Binder substitutions against a DUF177 domain-containing protein

The surface this binder covers is made of a helix, neighboring strands and a loop rich in aspartate, with nonpolar side chains set among acidic ones. It belongs to a DUF177 domain-containing protein from Campylobacterota, and the sequence shown may be one domain of it. The binder is a helical miniprotein of 88 residues. However plausible they look, all structures and binding effects here are computed, not measured.

Target sequence: MKIVFDKIGSTAKPFELEVRGIQMAGILQKSGYHRVLLDANVYGQLELDCDRCGVTYTSPADYALKLTLSDMFSEDKDDLDIIEFLDGVIDLTYILESEINALKESYHYCSKCDDSDEDFEIEY

Starting binder sequence: SPIKERVRELVLRLIKVIKKLMKEFPKGSNEYLFFKDLKRHLEEVAENINIPASEAVETLHRITRDYPTNSEEVRKVIRRAYLIFVNL

At the start, the binder's fourth helix lays I78, Y82, L83 and V86 along the target helix that includes Y94, S98, N101, A102 and E105. Its third helix also reaches target E105, while its first helix covers target F73, D78, L80 and L86. Each round makes one substitution in the binder and is compared with the best design so far.

Round 1 tries K20E, and predicted affinity is about the same. The lysine, on the first helix, forms a salt bridge with target D78, whereas the glutamate finds no lasting partner. Since even a charge reversal is tolerated, this bridge probably contributes little. The lysine stays.

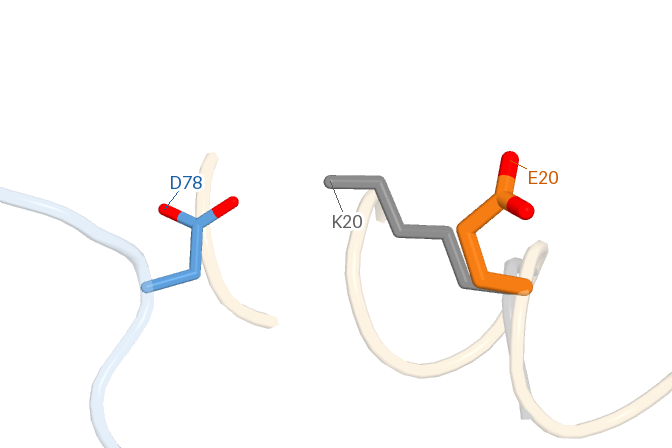
K20E beside target D78, with the old side chain in gray, the new one in orange and the target in blue. Throughout, dashed lines are the polar contacts of just the one model drawn; the description keeps to bonds found in a majority of the models.

In round 2, T64Y leaves predicted binding essentially unchanged. On the third helix, threonine rests against target E105 and hydrogen-bonds to it. Tyrosine gives up that bond and lies against target E105 and S106. The whole binder shifts, gaining some contacts and losing others in what may be an even trade. The substitution is not kept.

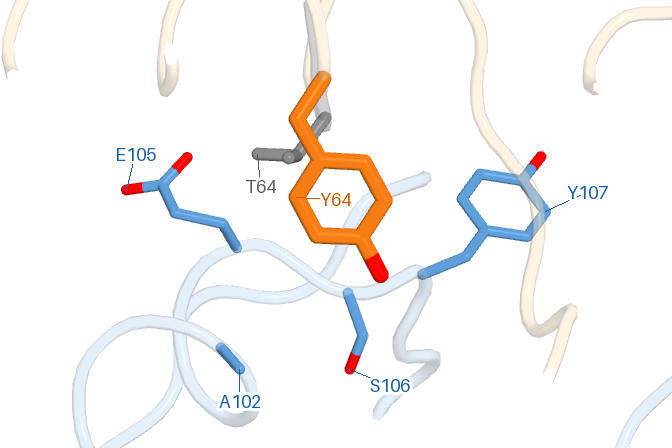
T64Y with target A102, E105, S106 and Y107.

P68Y, in round 3, performs on a par with the starting design in silico. This loop position touches target H108 with either side chain, so the larger ring finds no new partner, and binder T64 stops packing against target E105. Proline remains.

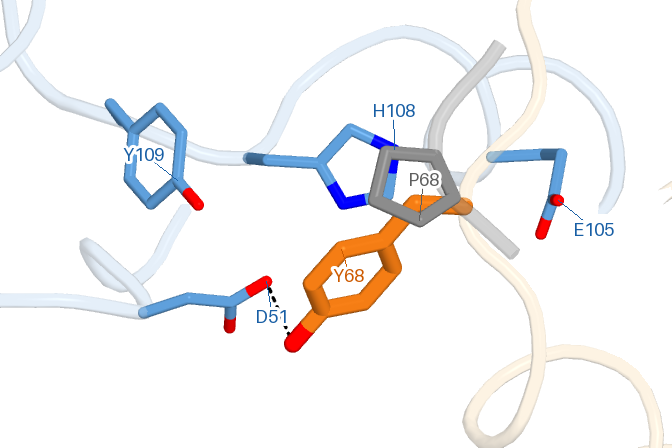
P68Y near target D51, E105, H108 and Y109.

Round 4 tests R80W, with no clear change in predicted affinity. The arginine, on the fourth helix, touches target L80, hydrogen-bonds to the backbone of target I82 and pairs with target E84. Tryptophan retains only the leucine contact. Binder R13 takes over the salt bridge to target E84, which may offset the loss. The starting design still stands.

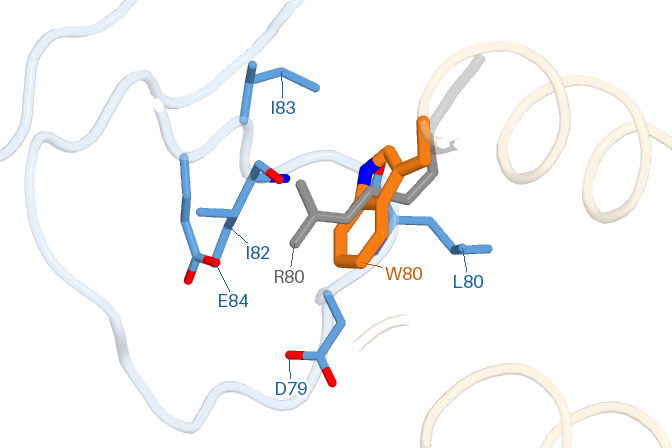
R80W among target D79, L80, I82, I83 and E84.

Round 5 makes I78F, which is predicted to strengthen binding. From the fourth helix, isoleucine meets target A102 and E105, while phenylalanine covers target N101 and A102. A broad, flat ring plausibly fits this face of the target helix better. Nearby, binder H61 gains contact with target N101 and binder R65 with target E105, though binder T64 loses its hydrogen bond. I78F is carried forward.

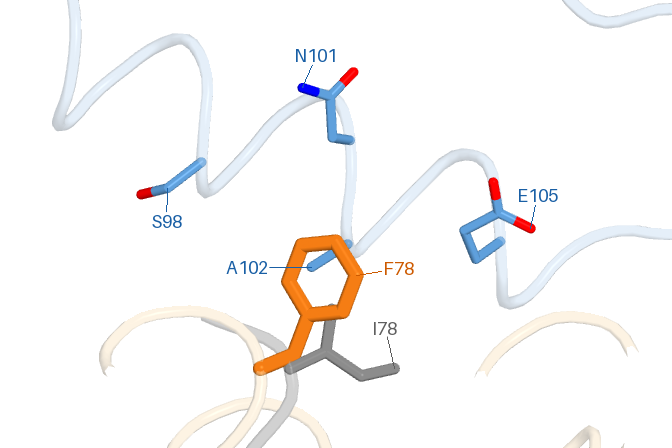
I78F against target S98, N101, A102 and E105.

With E73I in round 6, predicted affinity is higher. Both side chains, on the fourth helix, only graze target L80, so direct contact does not explain the gain. One possibility is that removing a negative charge eases repulsion from the acidic target loop carrying D78, D79 and D81. Binder R79 also gains a hydrogen bond to the backbone of target L80. E73I joins the best design so far.

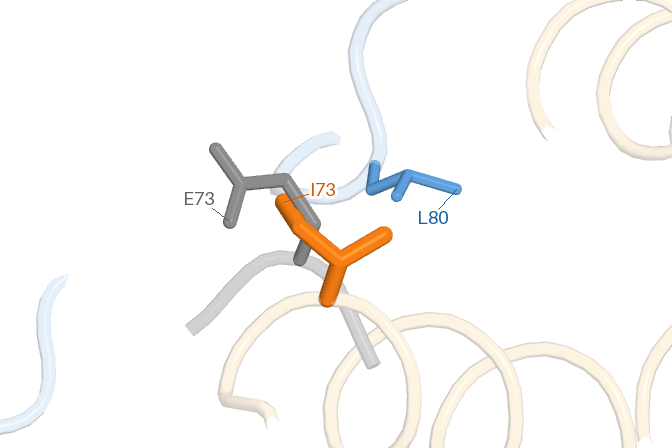
E73I next to target L80.

Round 7, E72D, makes no appreciable difference in silico. Neither residue holds a contact with the target from this spot on the fourth helix, and shortening the side chain preserves its charge. The glutamate is retained.

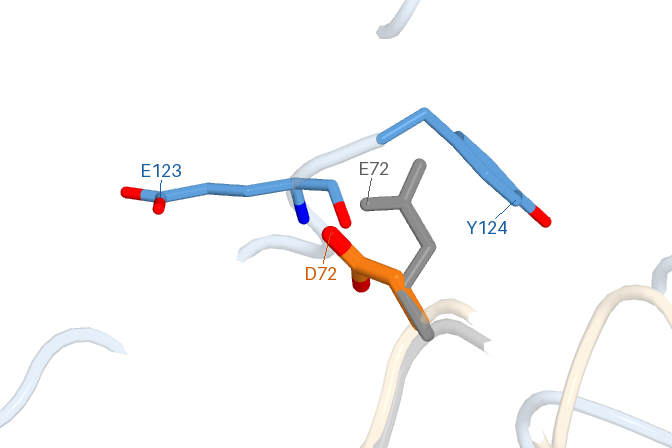
E72D with target E123 and Y124.

In round 8, I73V leaves predicted affinity about where it is. Valine, like isoleucine, only brushes target L80. That fits the idea that losing the glutamate matters more here than the exact shape of its nonpolar replacement. Isoleucine stays.

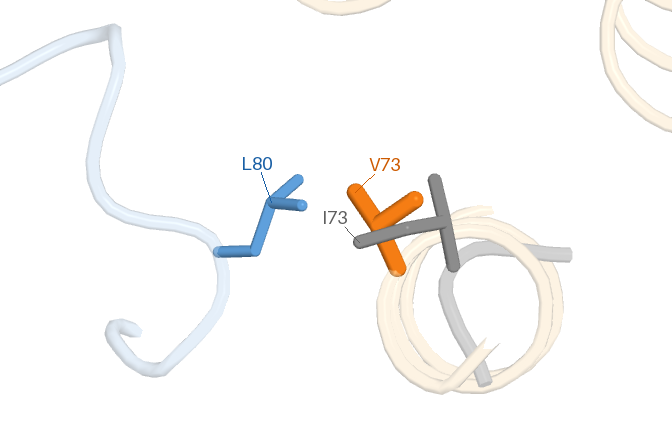
I73V next to target L80.

Round 9 brings R80K, which outperforms the best design so far in silico. Lysine keeps the salt bridge with target E84 and the hydrogen bond to the backbone of target I82, dropping one that arginine now makes to the backbone of target D79. Its neighbor, binder R79, loses its bond to the backbone of target L80 and reaches target L67. The smaller charged group may let this region settle more comfortably, though the contacts give no clear cause. R80K is adopted.

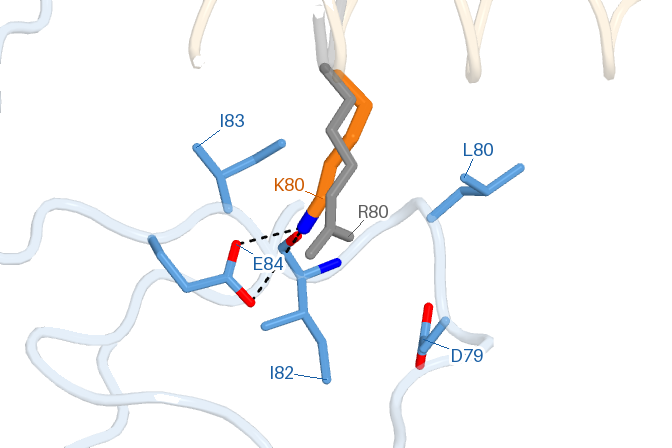
R80K among target D79, L80, I82, I83 and E84.

Predicted binding holds steady with R65H in round 10. Arginine, on the third helix, lies against target E105 and forms a salt bridge with it, while histidine only skims target D51, E105 and H108. The bridge appears dispensable, as can happen when water competes well for both charges. The substitution is set aside.

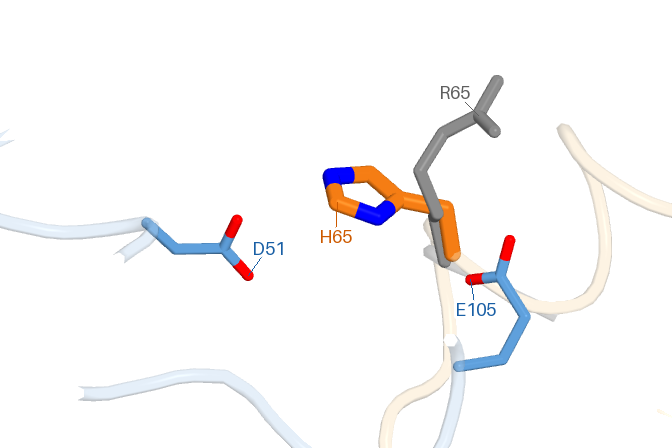
R65H near target D51 and E105.

Round 11 tries E44R, and the predicted effect is negligible. The position lies on the second helix, and neither side chain engages the target, so the reversed charge is probably too remote to matter. It is not carried forward.

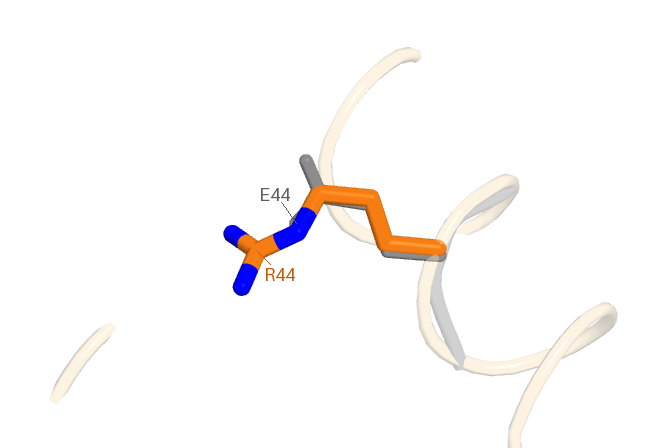
E44R, with no target residue close enough to be drawn.

H61I, in round 12, gives higher predicted affinity. Histidine, on the third helix, touches target N101 and hydrogen-bonds to target E105. Isoleucine cannot make that bond but packs against both residues, and binder R79 gains contact with target I83. Polar side chains have carbon atoms that a nonpolar neighbor can cover, and here that fit seems worth more than the hydrogen bond. H61I becomes part of the best design so far.

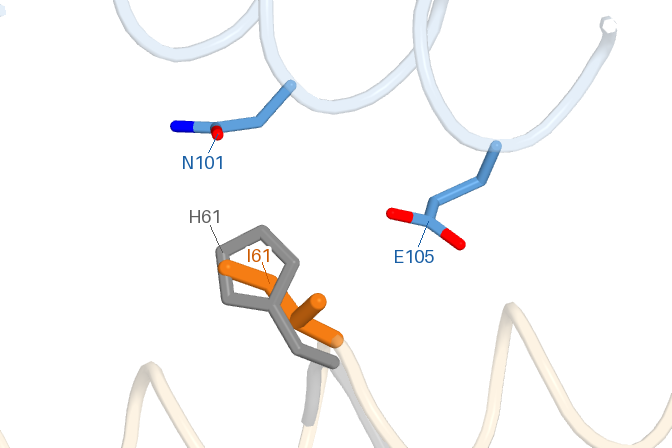
H61I against target N101 and E105.

Round 13 tests E9A, which roughly ties with the best design so far in silico. Alanine still touches target F73 from the first helix, suggesting that the glutamate's acidic end is not needed. Binder R13 gains a salt bridge with target E84, while binder R6 loses contact with target F73. The glutamate stays.

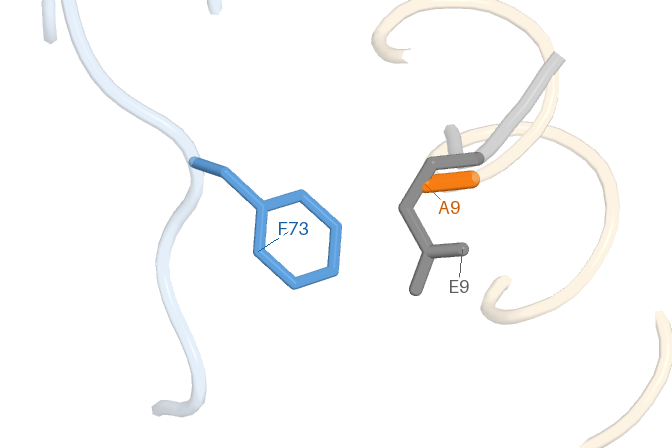
E9A beside target F73.

In round 14, Y82I is predicted to weaken binding greatly. Tyrosine, on the fourth helix, spreads across target E97, S98 and N101 and hydrogen-bonds to the asparagine. Isoleucine touches target Y94 and S98 and makes a backbone hydrogen bond to the former, but no longer reaches target E97 or N101. A short, branched side chain apparently cannot replace the reach and polar tip of this ring. Tyrosine is retained.

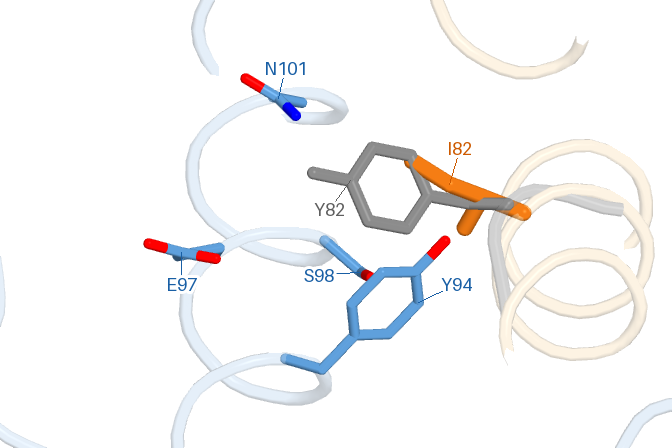
Y82I with target Y94, E97, S98 and N101.

Round 15 makes V86Q, and predicted affinity is lower. Valine, near the end of the fourth helix, sits against target Y94. Glutamine keeps that contact and adds target F85, but placing a polar amide against aromatic side chains probably costs more in lost hydration than the extra contact returns. Valine stays.

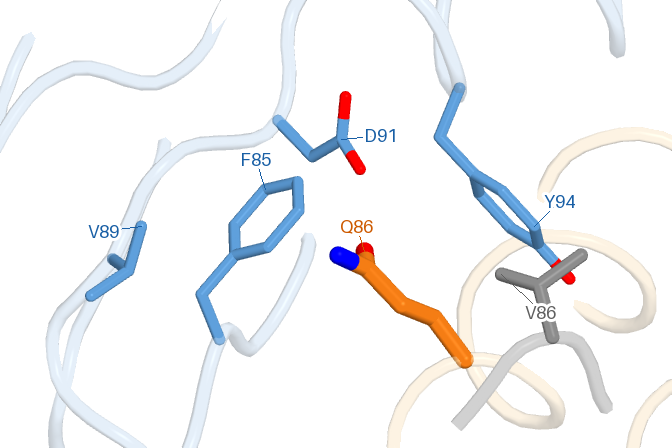
V86Q near target F85, V89, D91 and Y94.

F78N, in round 16, underperforms in silico. Asparagine still touches target A102 and forms hydrogen bonds to target N101 and E105, but the ring's packing on target N101 is gone, as is the salt bridge from binder R65 to target E105. Since phenylalanine also outperforms isoleucine, this position seems to favor a broad nonpolar surface over new hydrogen bonds. The phenylalanine is kept.

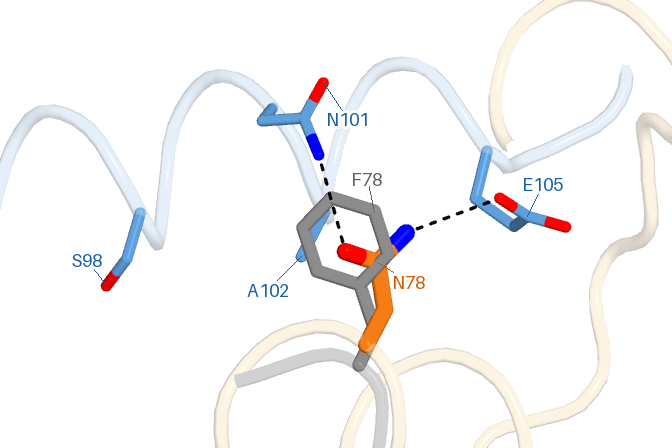
F78N against target S98, N101, A102 and E105.

Round 17 tries R6K, with about the same predicted affinity. Both residues lie against target F73 and L86 from the first helix, and the long carbon chain of either presumably serves equally well. Arginine remains.

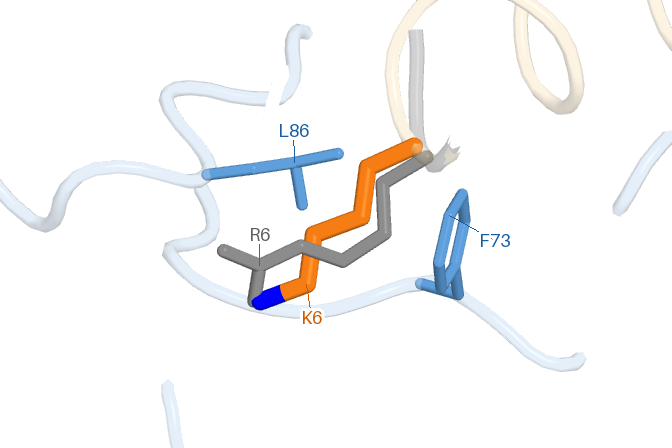
R6K with target F73 and L86.

In round 18, I61Y is predicted to weaken binding. Tyrosine touches target N101 and E105, as isoleucine does, and adds a hydrogen bond to the asparagine, while binder P68 loses contact with target H108. Both histidine and tyrosine offer a ring and a hydrogen bond here, and both trail isoleucine, which suggests that a compact aliphatic side chain fits better. Isoleucine stays.

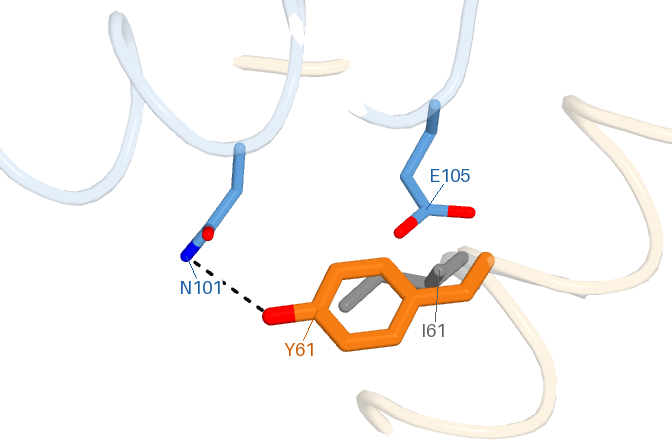
I61Y against target N101 and E105.

Round 19 tests K76Y, and predicted affinity is lower. Lysine, on the fourth helix, lies along target L80 and D81 and forms a salt bridge with the aspartate. Tyrosine keeps only the leucine contact, and binder R79 loses its packing against target I83. Removing a positive charge beside the acidic loop is the likely cost, and the substitution is dropped.

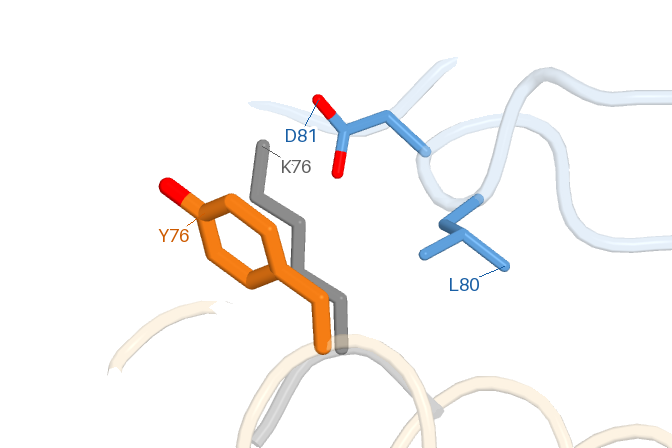
K76Y beside target L80 and D81.

The best design overall carries H61I+E73I+I78F+R80K. Its predicted affinity is far higher than that of the starting design, and its interface is modelled with confidence.

Final binder sequence: SPIKERVRELVLRLIKVIKKLMKEFPKGSNEYLFFKDLKRHLEEVAENINIPASEAVETLIRITRDYPTNSEIVRKVFRKAYLIFVNL

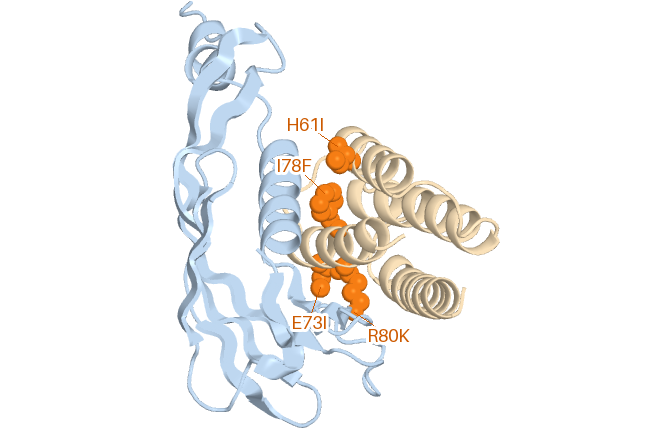
The whole final complex, with the target in pale blue, the binder in pale orange and the side chains of H61I+E73I+I78F+R80K as orange spheres.

Against this target, the predictions favor close packing on the helix that carries its Y94, N101 and E105. On the binder, that means tyrosine at 82, where replacement costs the most, phenylalanine at 78, a compact aliphatic residue at 61 and a small nonpolar one at 86. Binder L83 and R79 also sit in the interface, although no round tests them. Facing the target's acidic loop and the adjoining strand, the predictions favor lysine at binder positions 76 and 80, and isoleucine or valine over glutamate at 73. Binder positions 6, 9, 20, 44, 64, 65, 68 and 72 are indifferent to the substitutions tried, even where a salt bridge is lost. The changes to avoid, as far as the predictions go, are trading the ring at 82 for a short branched chain, replacing the lysine at 76 with a neutral ring, and putting polar side chains at 61, 78 or 86, even when they add hydrogen bonds or contacts.